We start with a nanobody set against a pyocin activator PrtN family protein from Acinetobacter ursingii. Every structure and binding effect here comes from computation, and none from measurement.

The target reads: MNRNEFFQKILIEQFGSPTPLLDEVAKVYYPRLSRPKLLEKARLGKFPFKCFRLGEGQKSPYIVDIFSFAKFLSEKFSDGNSLNTGI

The starting binder reads: QVQLQESGGGLVQAGGSLRLSCAASGSDANLPIMGWYRQAPGKQRELLASITLNGATNYADSVKDRFTISRDNAKNTVYLQINSLKPEDTAVYYCNSFRIDPDGTVYEYWGQGTQVTVSS

Here is the predicted structure of the unmutated complex.
């Protein structure tokens, strides 16, 4: 199992979905970011992963594309000092 | 800033067991994913097991029948129970984790390692 597949698997297991709510992802990865700042960053595309509003309107929640998050992590850990993981 | 400290290594006979610990300290020691690695002399460091903050686990095929990872979030400590030890399990065992800020900067943390030596 390559590094990208590893992060896909572990992140999907962590959140229970390949498209979890941004609020759930942020509780784990950005616990100190206020919800207004969270939504501002999502609207401006300022996360290392893709996220989208699930429906119409300003009250629709954002969802996270876990595959884009896994790709980001896989690329970061392949830069020089990361171990090659064969899990 | 996070610091990781491994403990619980030592000399053990083949067939024996050890429980390794990794304590996380510092600001924001509530880390999303913790991993255990090992490195034998002259070999590359290999991932053995990982655990998420909510308790999901993953194991390397080489150890999944003998090793168990667990986590005590109240103590910010992750454990690796290593059973049925063989001489080929002799290595330095490291714990690892990371944190990400919103701009995409990754902060990776490694402990200093704990030696496990398995005699025949």
């Amino acid at each position: 199992m390559n590094r990208n597949e590893f992060f896909q698997k572990i992140l999907i297991e962590q959140f229970g979905s390949p498209t979890p709510l941004l609020d759930e992802v942020a509780k784990v990865y950005y616990p100190r970011l206020s919800r207004p700042k969270l939504l501002e960053k999502a609207r401006l595309g300022k996360f290392p992963f893709k996220c989208f509003r699930l429906g119409e309107g300003q009250k629709s929640p954002y969802i996270v594309d876990i595959f884009s998050f896994a790709k980001f992590l896989s690329e970061k850990f392949s830069d020089g000092n990361s171990l090659n993981t064969g899990i | 800033q996070v610091q990781l400290q491994e403990s619980g290594g030592g000399l053990v006979q083949a067939g024996g067991s050890l429980r390794l610990s990794c304590a996380a300290s510092g600001s924001d020691a509530n880390l999303p994913i913790m991993g255990w690695y090992r490195q034998a002399p002259g070999k590359q460091r290999e991932l053995l097991a990982s655990i998420t903050l909510n308790g999901a686990t993953n194991y390397a095929d080489s150890v999944k029948d003998r090793f168990t990872i667990s986590r005590d979030n109240a103590k910010n400590t992750v454990y690796l129970q290593i059973n049925s030890l063989k001489p080929e399990d002799t290595a330095v065992y490291y714990c690892n984790s990371f944190r990400i800020d919103p701009d995409g900067t990754v902060y990776e943390y490694w402990g200093q390692g704990t030696q496990v030596t398995v005699s025949s």

Numbering runs sequentially along each chain, with no antibody scheme. The binder's CDR3 lies across an aromatic patch: Phe98 meets target Phe7, Leu73 and Phe77, and Ile100 meets target Tyr29, Phe69 and Phe72. CDR2 follows the target's first helix, where binder Asn54 hydrogen-bonds to the backbone of Gln14. In CDR1, Asp28 forms a salt bridge with target Arg32. This design is our first incumbent, the running best on which each mutant is built and against which it is judged.

The mutant with Gly104 to Asp and Glu108 to Tyr probably binds the target better, by prediction. Gly104 only grazes the target, whereas the aspartate hydrogen-bonds to its Tyr30 and forms a salt bridge with its Lys41. Glu108 rests on target Phe77, and the tyrosine spreads over Lys76 and Leu83 as well. Both edits look chemically helpful, but they arrive together and the pose shifts, so we cannot divide the credit. Both go forward.

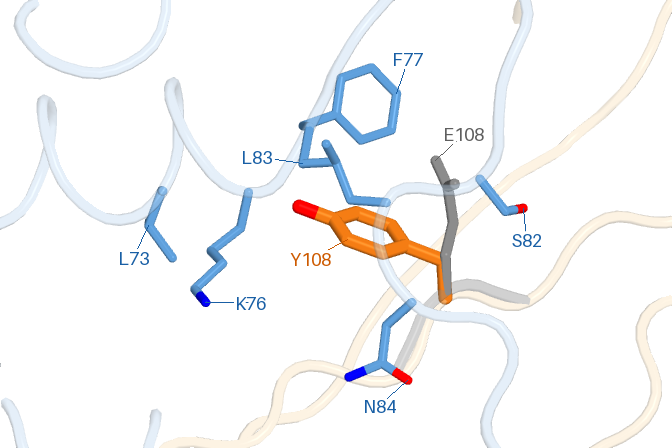
Glu108 to Tyr near target Lys76, Phe77 and Leu83, with the old side chain gray, the new one orange and the target's residues blue. Only one of the repeated predictions is pictured each time, with dashes for its possible hydrogen bonds; the text goes by what most predictions agree on, which may be fewer bonds.

Next we look at Asn58 to Gln with Arg99 to Lys, and the predicted call is enhanced binding. In the incumbent, Asn58 rests against target Lys9, and the longer glutamine also reaches Phe6 and Ile10. Position 99 stays positive and stays near target Arg32, so that repulsion remains. The broader contact at 58 is a plausible explanation, though it is not isolated. This mutant becomes the incumbent.

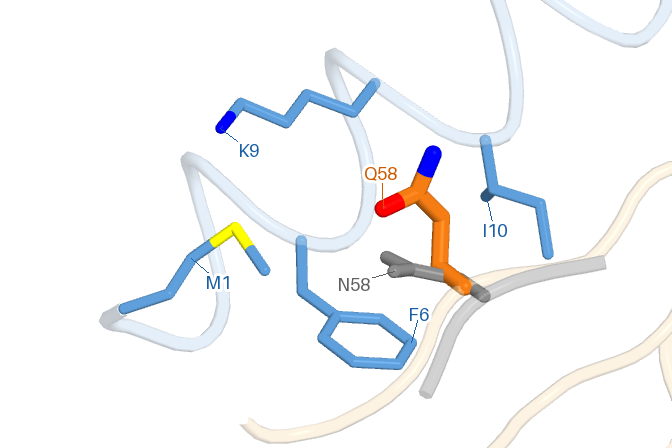
Asn58 to Gln, with target Met1, Phe6, Lys9 and Ile10.

Ile51 to Trp with Thr52 to Gln renders the binder far less potent in the prediction. Ile51 only brushes target Ile10, and the tryptophan finds no lasting partner. Gln52 touches target Ile10 and Gln14 as threonine does, but binder Asn54 loses some contact with Gln14, and binder Ile33 leaves Phe7. The extra bulk may unsettle how the loops sit on the helix. We keep the incumbent.

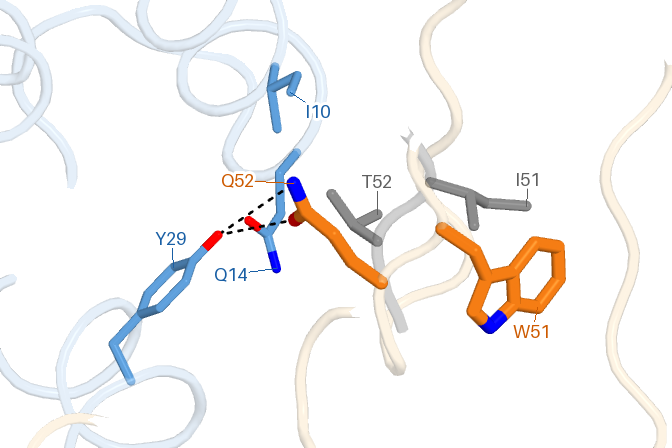
Thr52 to Gln and Ile51 to Trp, with target Ile10, Gln14 and Tyr29.

The binder is now altered by Asp28 to Gly and Asp103 to Tyr, and its modelled grip stays about as it was. Asp28, despite its salt bridge at the start, has no consistent contact in the incumbent, and neither does glycine. Either residue at 103 just skims target Lys41. These positions seem to bear little load, and neither edit is kept.

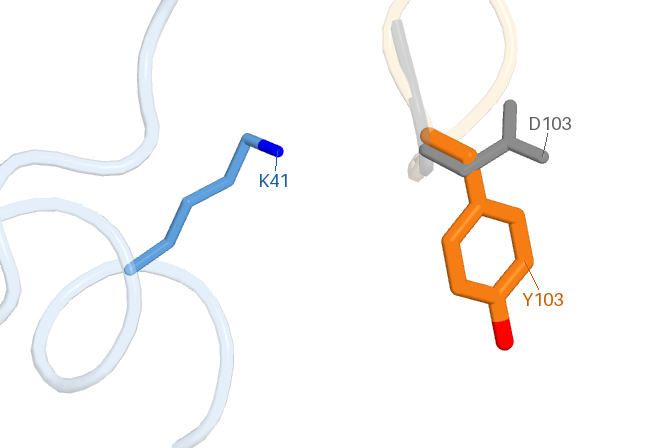
Asp103 to Tyr beside target Lys41.

Against the target, Leu53 to Phe, Lys99 to Glu and Asp104 to Ile make for a far worse predicted binder. Phe53 loses the leucine's faint contact with target Val28. Glu99 removes the repulsion with target Arg32 but forms no stable pair with it. Ile104 lies against target Lys46 and Pro48 and gives up the bonds to Tyr30 and Lys41. That polar loss is a likely culprit, though the other edits may contribute. The incumbent stays.

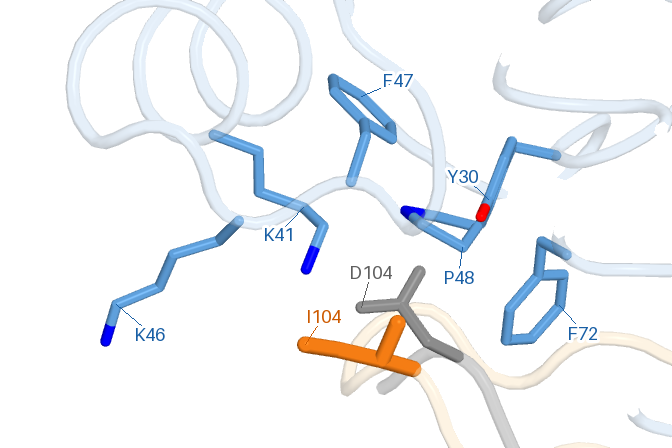
Asp104 to Ile, with target Tyr30, Lys41, Lys46 and Pro48.

The mutant with Ser50 to Val and Thr52 to Tyr is expected to bind much worse. Position 50 trades target Phe6 for Ile10, while Tyr52 keeps the threonine's partners. Around them, binder Asn54 loses its hydrogen bond to Gln14, and binder Ile33 loses Phe7 and Tyr29. Again a larger residue at 52 comes with disturbed neighbours, which suggests limited room. We discard both edits.

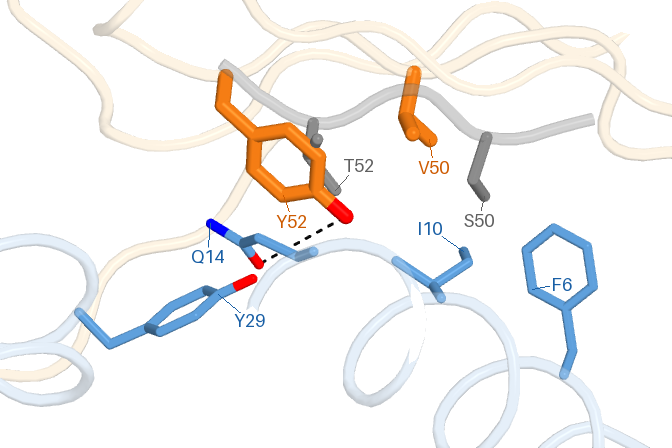
Thr52 to Tyr and Ser50 to Val, with target Phe6, Ile10, Gln14 and Tyr29.

For Tyr59 to Ile with Asp101 to Tyr, the predicted call is essentially no change in binding. Before and after, position 59 merely brushes target Met1 and Phe6, and position 101 brushes Tyr30. Side chains so marginal to the interface can apparently change character at little cost. The incumbent is unchanged.

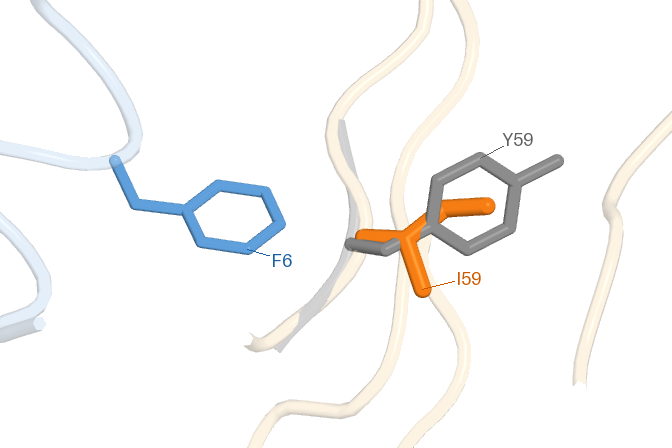
Tyr59 to Ile near target Phe6.

Phe98 to Trp with Asp104 to Ser leaves the binder far less potent, as computed. The tryptophan keeps target Tyr29 and Leu73 but exchanges Phe77 for Phe7, and binder Ile33 and Ile100 each lose an aromatic partner. Ser104 preserves the hydrogen bond to target Tyr30 but has no charge to offer Lys41. Crowding at 98, the missing salt bridge, or both could account for the drop. Neither edit goes forward.

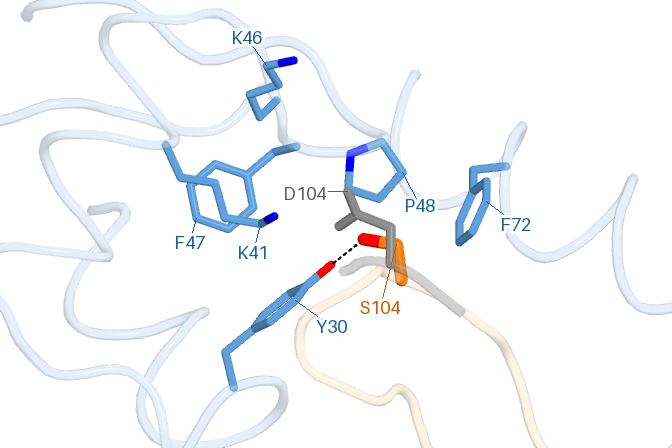
Asp104 to Ser, with target Tyr30, Lys41 and Pro48.

When the binder is altered by Pro32 to Phe and Ala56 to Arg, its predicted grip loosens sharply. Pro32 sits against target Tyr29, but the phenylalanine settles on nothing. Ala56 fits against target Glu13 and Gln14, while arginine hardly meets them and forms no salt bridge with the glutamate. Binder Asn54 also lets go of Gln14. Compact residues seem to suit these spots, and the incumbent stays.

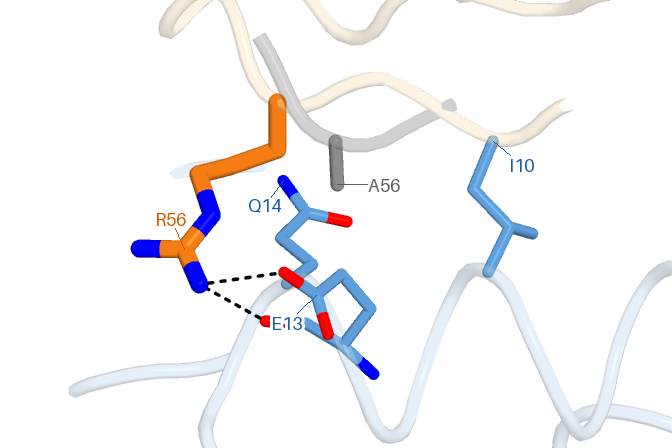
Ala56 to Arg, with target Ile10, Glu13 and Gln14.

Ser50 to Thr with Lys99 to Arg makes for a worse binder in the model. Threonine touches target Phe6 just as serine does. The restored arginine now presses against target Arg32, positive against positive. That would fit the earlier gain when lysine came in, but neither comparison changes position 99 alone. We keep the incumbent.

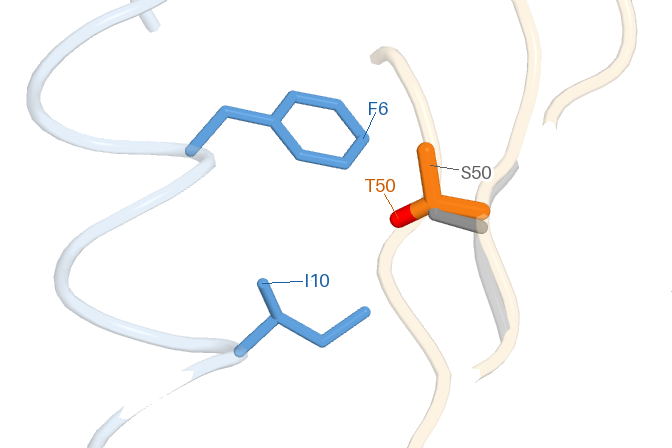
Ser50 to Thr, with target Phe6 and Ile10.

The mutant with Asp104 to Tyr and Val106 to Thr is predicted to bind worse. Tyr104 lies against target Lys46, abandoning Tyr30, Lys41 and Pro48. Val106 nestles against target Phe72 and Lys76, whereas the more polar threonine only skims Phe72 and Thr85. Each edit gives up a well-matched contact, and new contacts elsewhere apparently fail to compensate. Both are dropped.

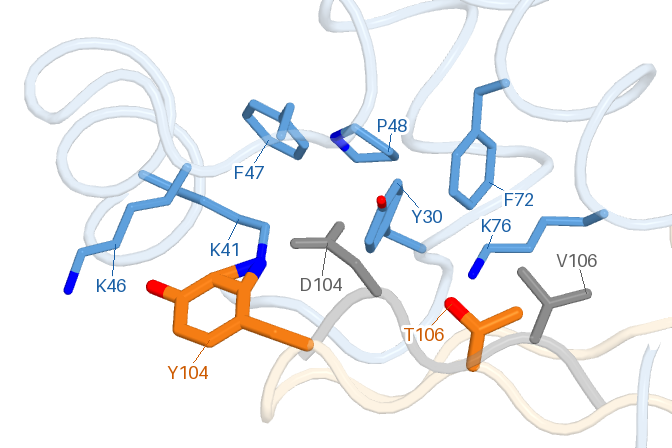
Asp104 to Tyr and Val106 to Thr, with target Tyr30, Lys41, Lys46, Phe72 and Lys76.

We turn to Thr52 to Ser with Thr57 to Arg, where the predicted call is about the same binding. Serine keeps target Gln14 and releases Ile10, which binder Ile33 picks up. Position 57 goes from grazing target Ile10 to grazing Glu13. So 52 appears to tolerate shrinking better than growing, although the incumbent stays.

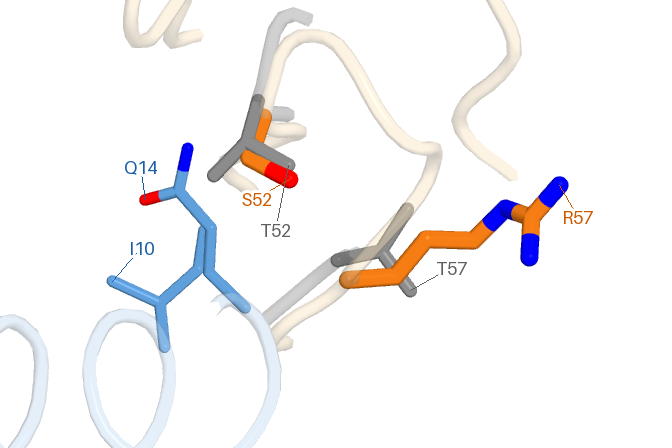
Thr52 to Ser and Thr57 to Arg, with target Ile10 and Gln14.

Ile33 to Val with Pro102 to Phe renders the binder less potent, according to the prediction. The shorter valine loses target Phe7 and scarcely reaches Tyr29. Phe102 keeps the proline's contact with target Leu33 and its backbone hydrogen bond to Lys41, but loses Arg32. Thinner packing at either site could explain the result, and we keep neither edit.

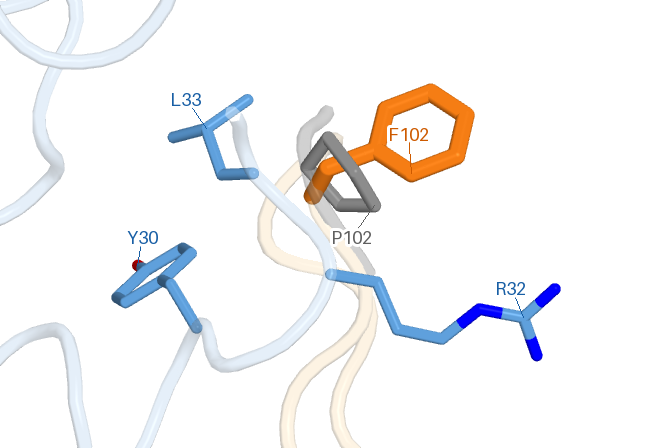
Pro102 to Phe, with target Tyr30, Arg32 and Leu33.

The binder is altered by Pro32 to Asp, Asp104 to Ala and Tyr107 to Asn, and its computed grip is greatly weakened. The model cannot place this mutant reliably, so we have no new contacts to read. In the incumbent, Pro32 touches target Tyr29, Asp104 bonds to Tyr30 and Lys41, and Tyr107 touches Ile87. Alanine cannot make those side-chain bonds, but we cannot say which edit matters most. The incumbent stays.

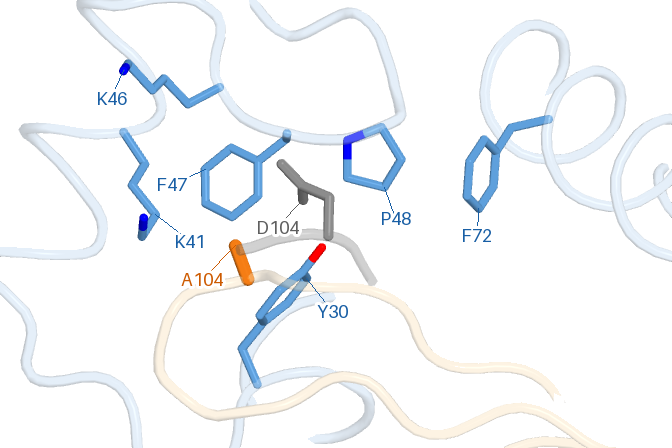
Asp104 to Ala, with target Tyr30, Lys41 and Pro48.

Asn54 to Thr with Ile100 to Met makes for a much worse predicted binder. Thr54 loses the hydrogen bond to the backbone of target Gln14 and nearly all contact with it. Met100 keeps the isoleucine's partners, target Tyr29, Tyr30 and Phe69, and adds Phe72. The visible loss points to 54, though a more flexible side chain at 100 may carry its own cost. Both edits are set aside.

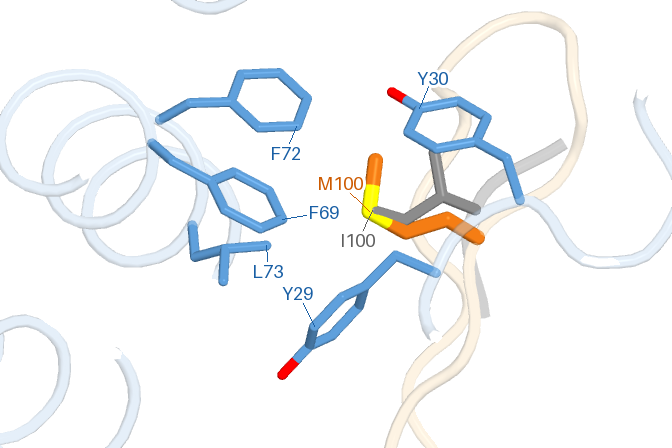
Ile100 to Met, with target Tyr29, Tyr30, Phe69 and Phe72.

The mutant with Ser50 to Asp, Asp101 to Glu and Tyr108 to Thr probably binds better, in the model. Position 50 exchanges its contact with target Phe6 for a salt bridge with Arg3, which binder Leu47 now touches too. Position 101 remains marginal, beside target Tyr30. Thr108 keeps its contact with target Phe77 but sheds the tyrosine's hold on Lys76 and its hydrogen bonds to the target backbone. The new charge pair is the most plausible gain, though it is not tested alone. All three edits enter the incumbent.

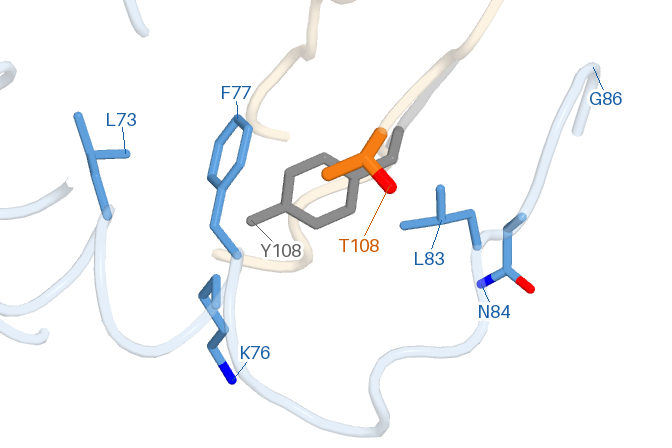
Tyr108 to Thr, with target Lys76, Phe77 and Gly86.

That mutant is the overall best, with a confidently modelled interface and far better predicted binding than the start. It carries Ser50 to Asp, Asn58 to Gln, Arg99 to Lys, Asp101 to Glu, Gly104 to Asp and Glu108 to Thr.

Its sequence reads: QVQLQESGGGLVQAGGSLRLSCAASGSDANLPIMGWYRQAPGKQRELLADITLNGATQYADSVKDRFTISRDNAKNTVYLQINSLKPEDTAVYYCNSFKIEPDDTVYTYWGQGTQVTVSS

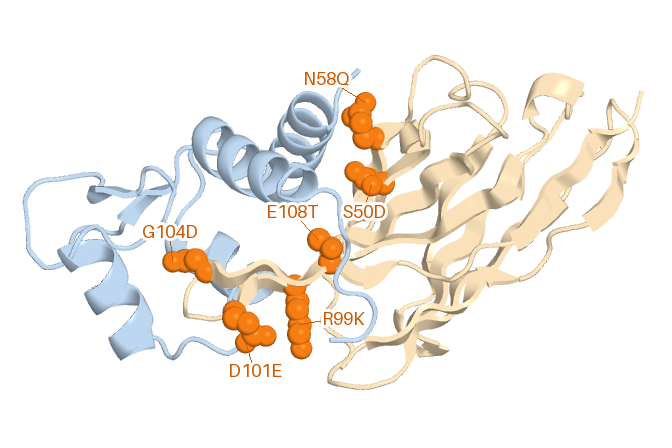
The whole final complex, target pale blue and binder pale orange, with side chains that differ from the start as orange spheres.

So what does this target want? Remembering that no edit is tested alone, the predictions favor a hydrophobic center, with binder Ile33, Phe98, Ile100 and Val106 covering target Phe7, Tyr29, Phe69, Phe72 and Leu73, and prolines at 32 and 102. Around it they favor well-placed acids: Asp104 facing target Tyr30 and Lys41, and Asp50 facing Arg3. Along the first helix they favor Gln58 for reach, Asn54 for its hydrogen bond, and small residues at 52 and 56. Position 108 accommodates tyrosine or threonine against target Phe77, while 59, 101 and 103 appear permissive. They argue against bulk in CDR2's tight spots, arginine at 99 beside target Arg32, and above all giving up Asp104, since every mutant that replaces it is predicted to bind worse.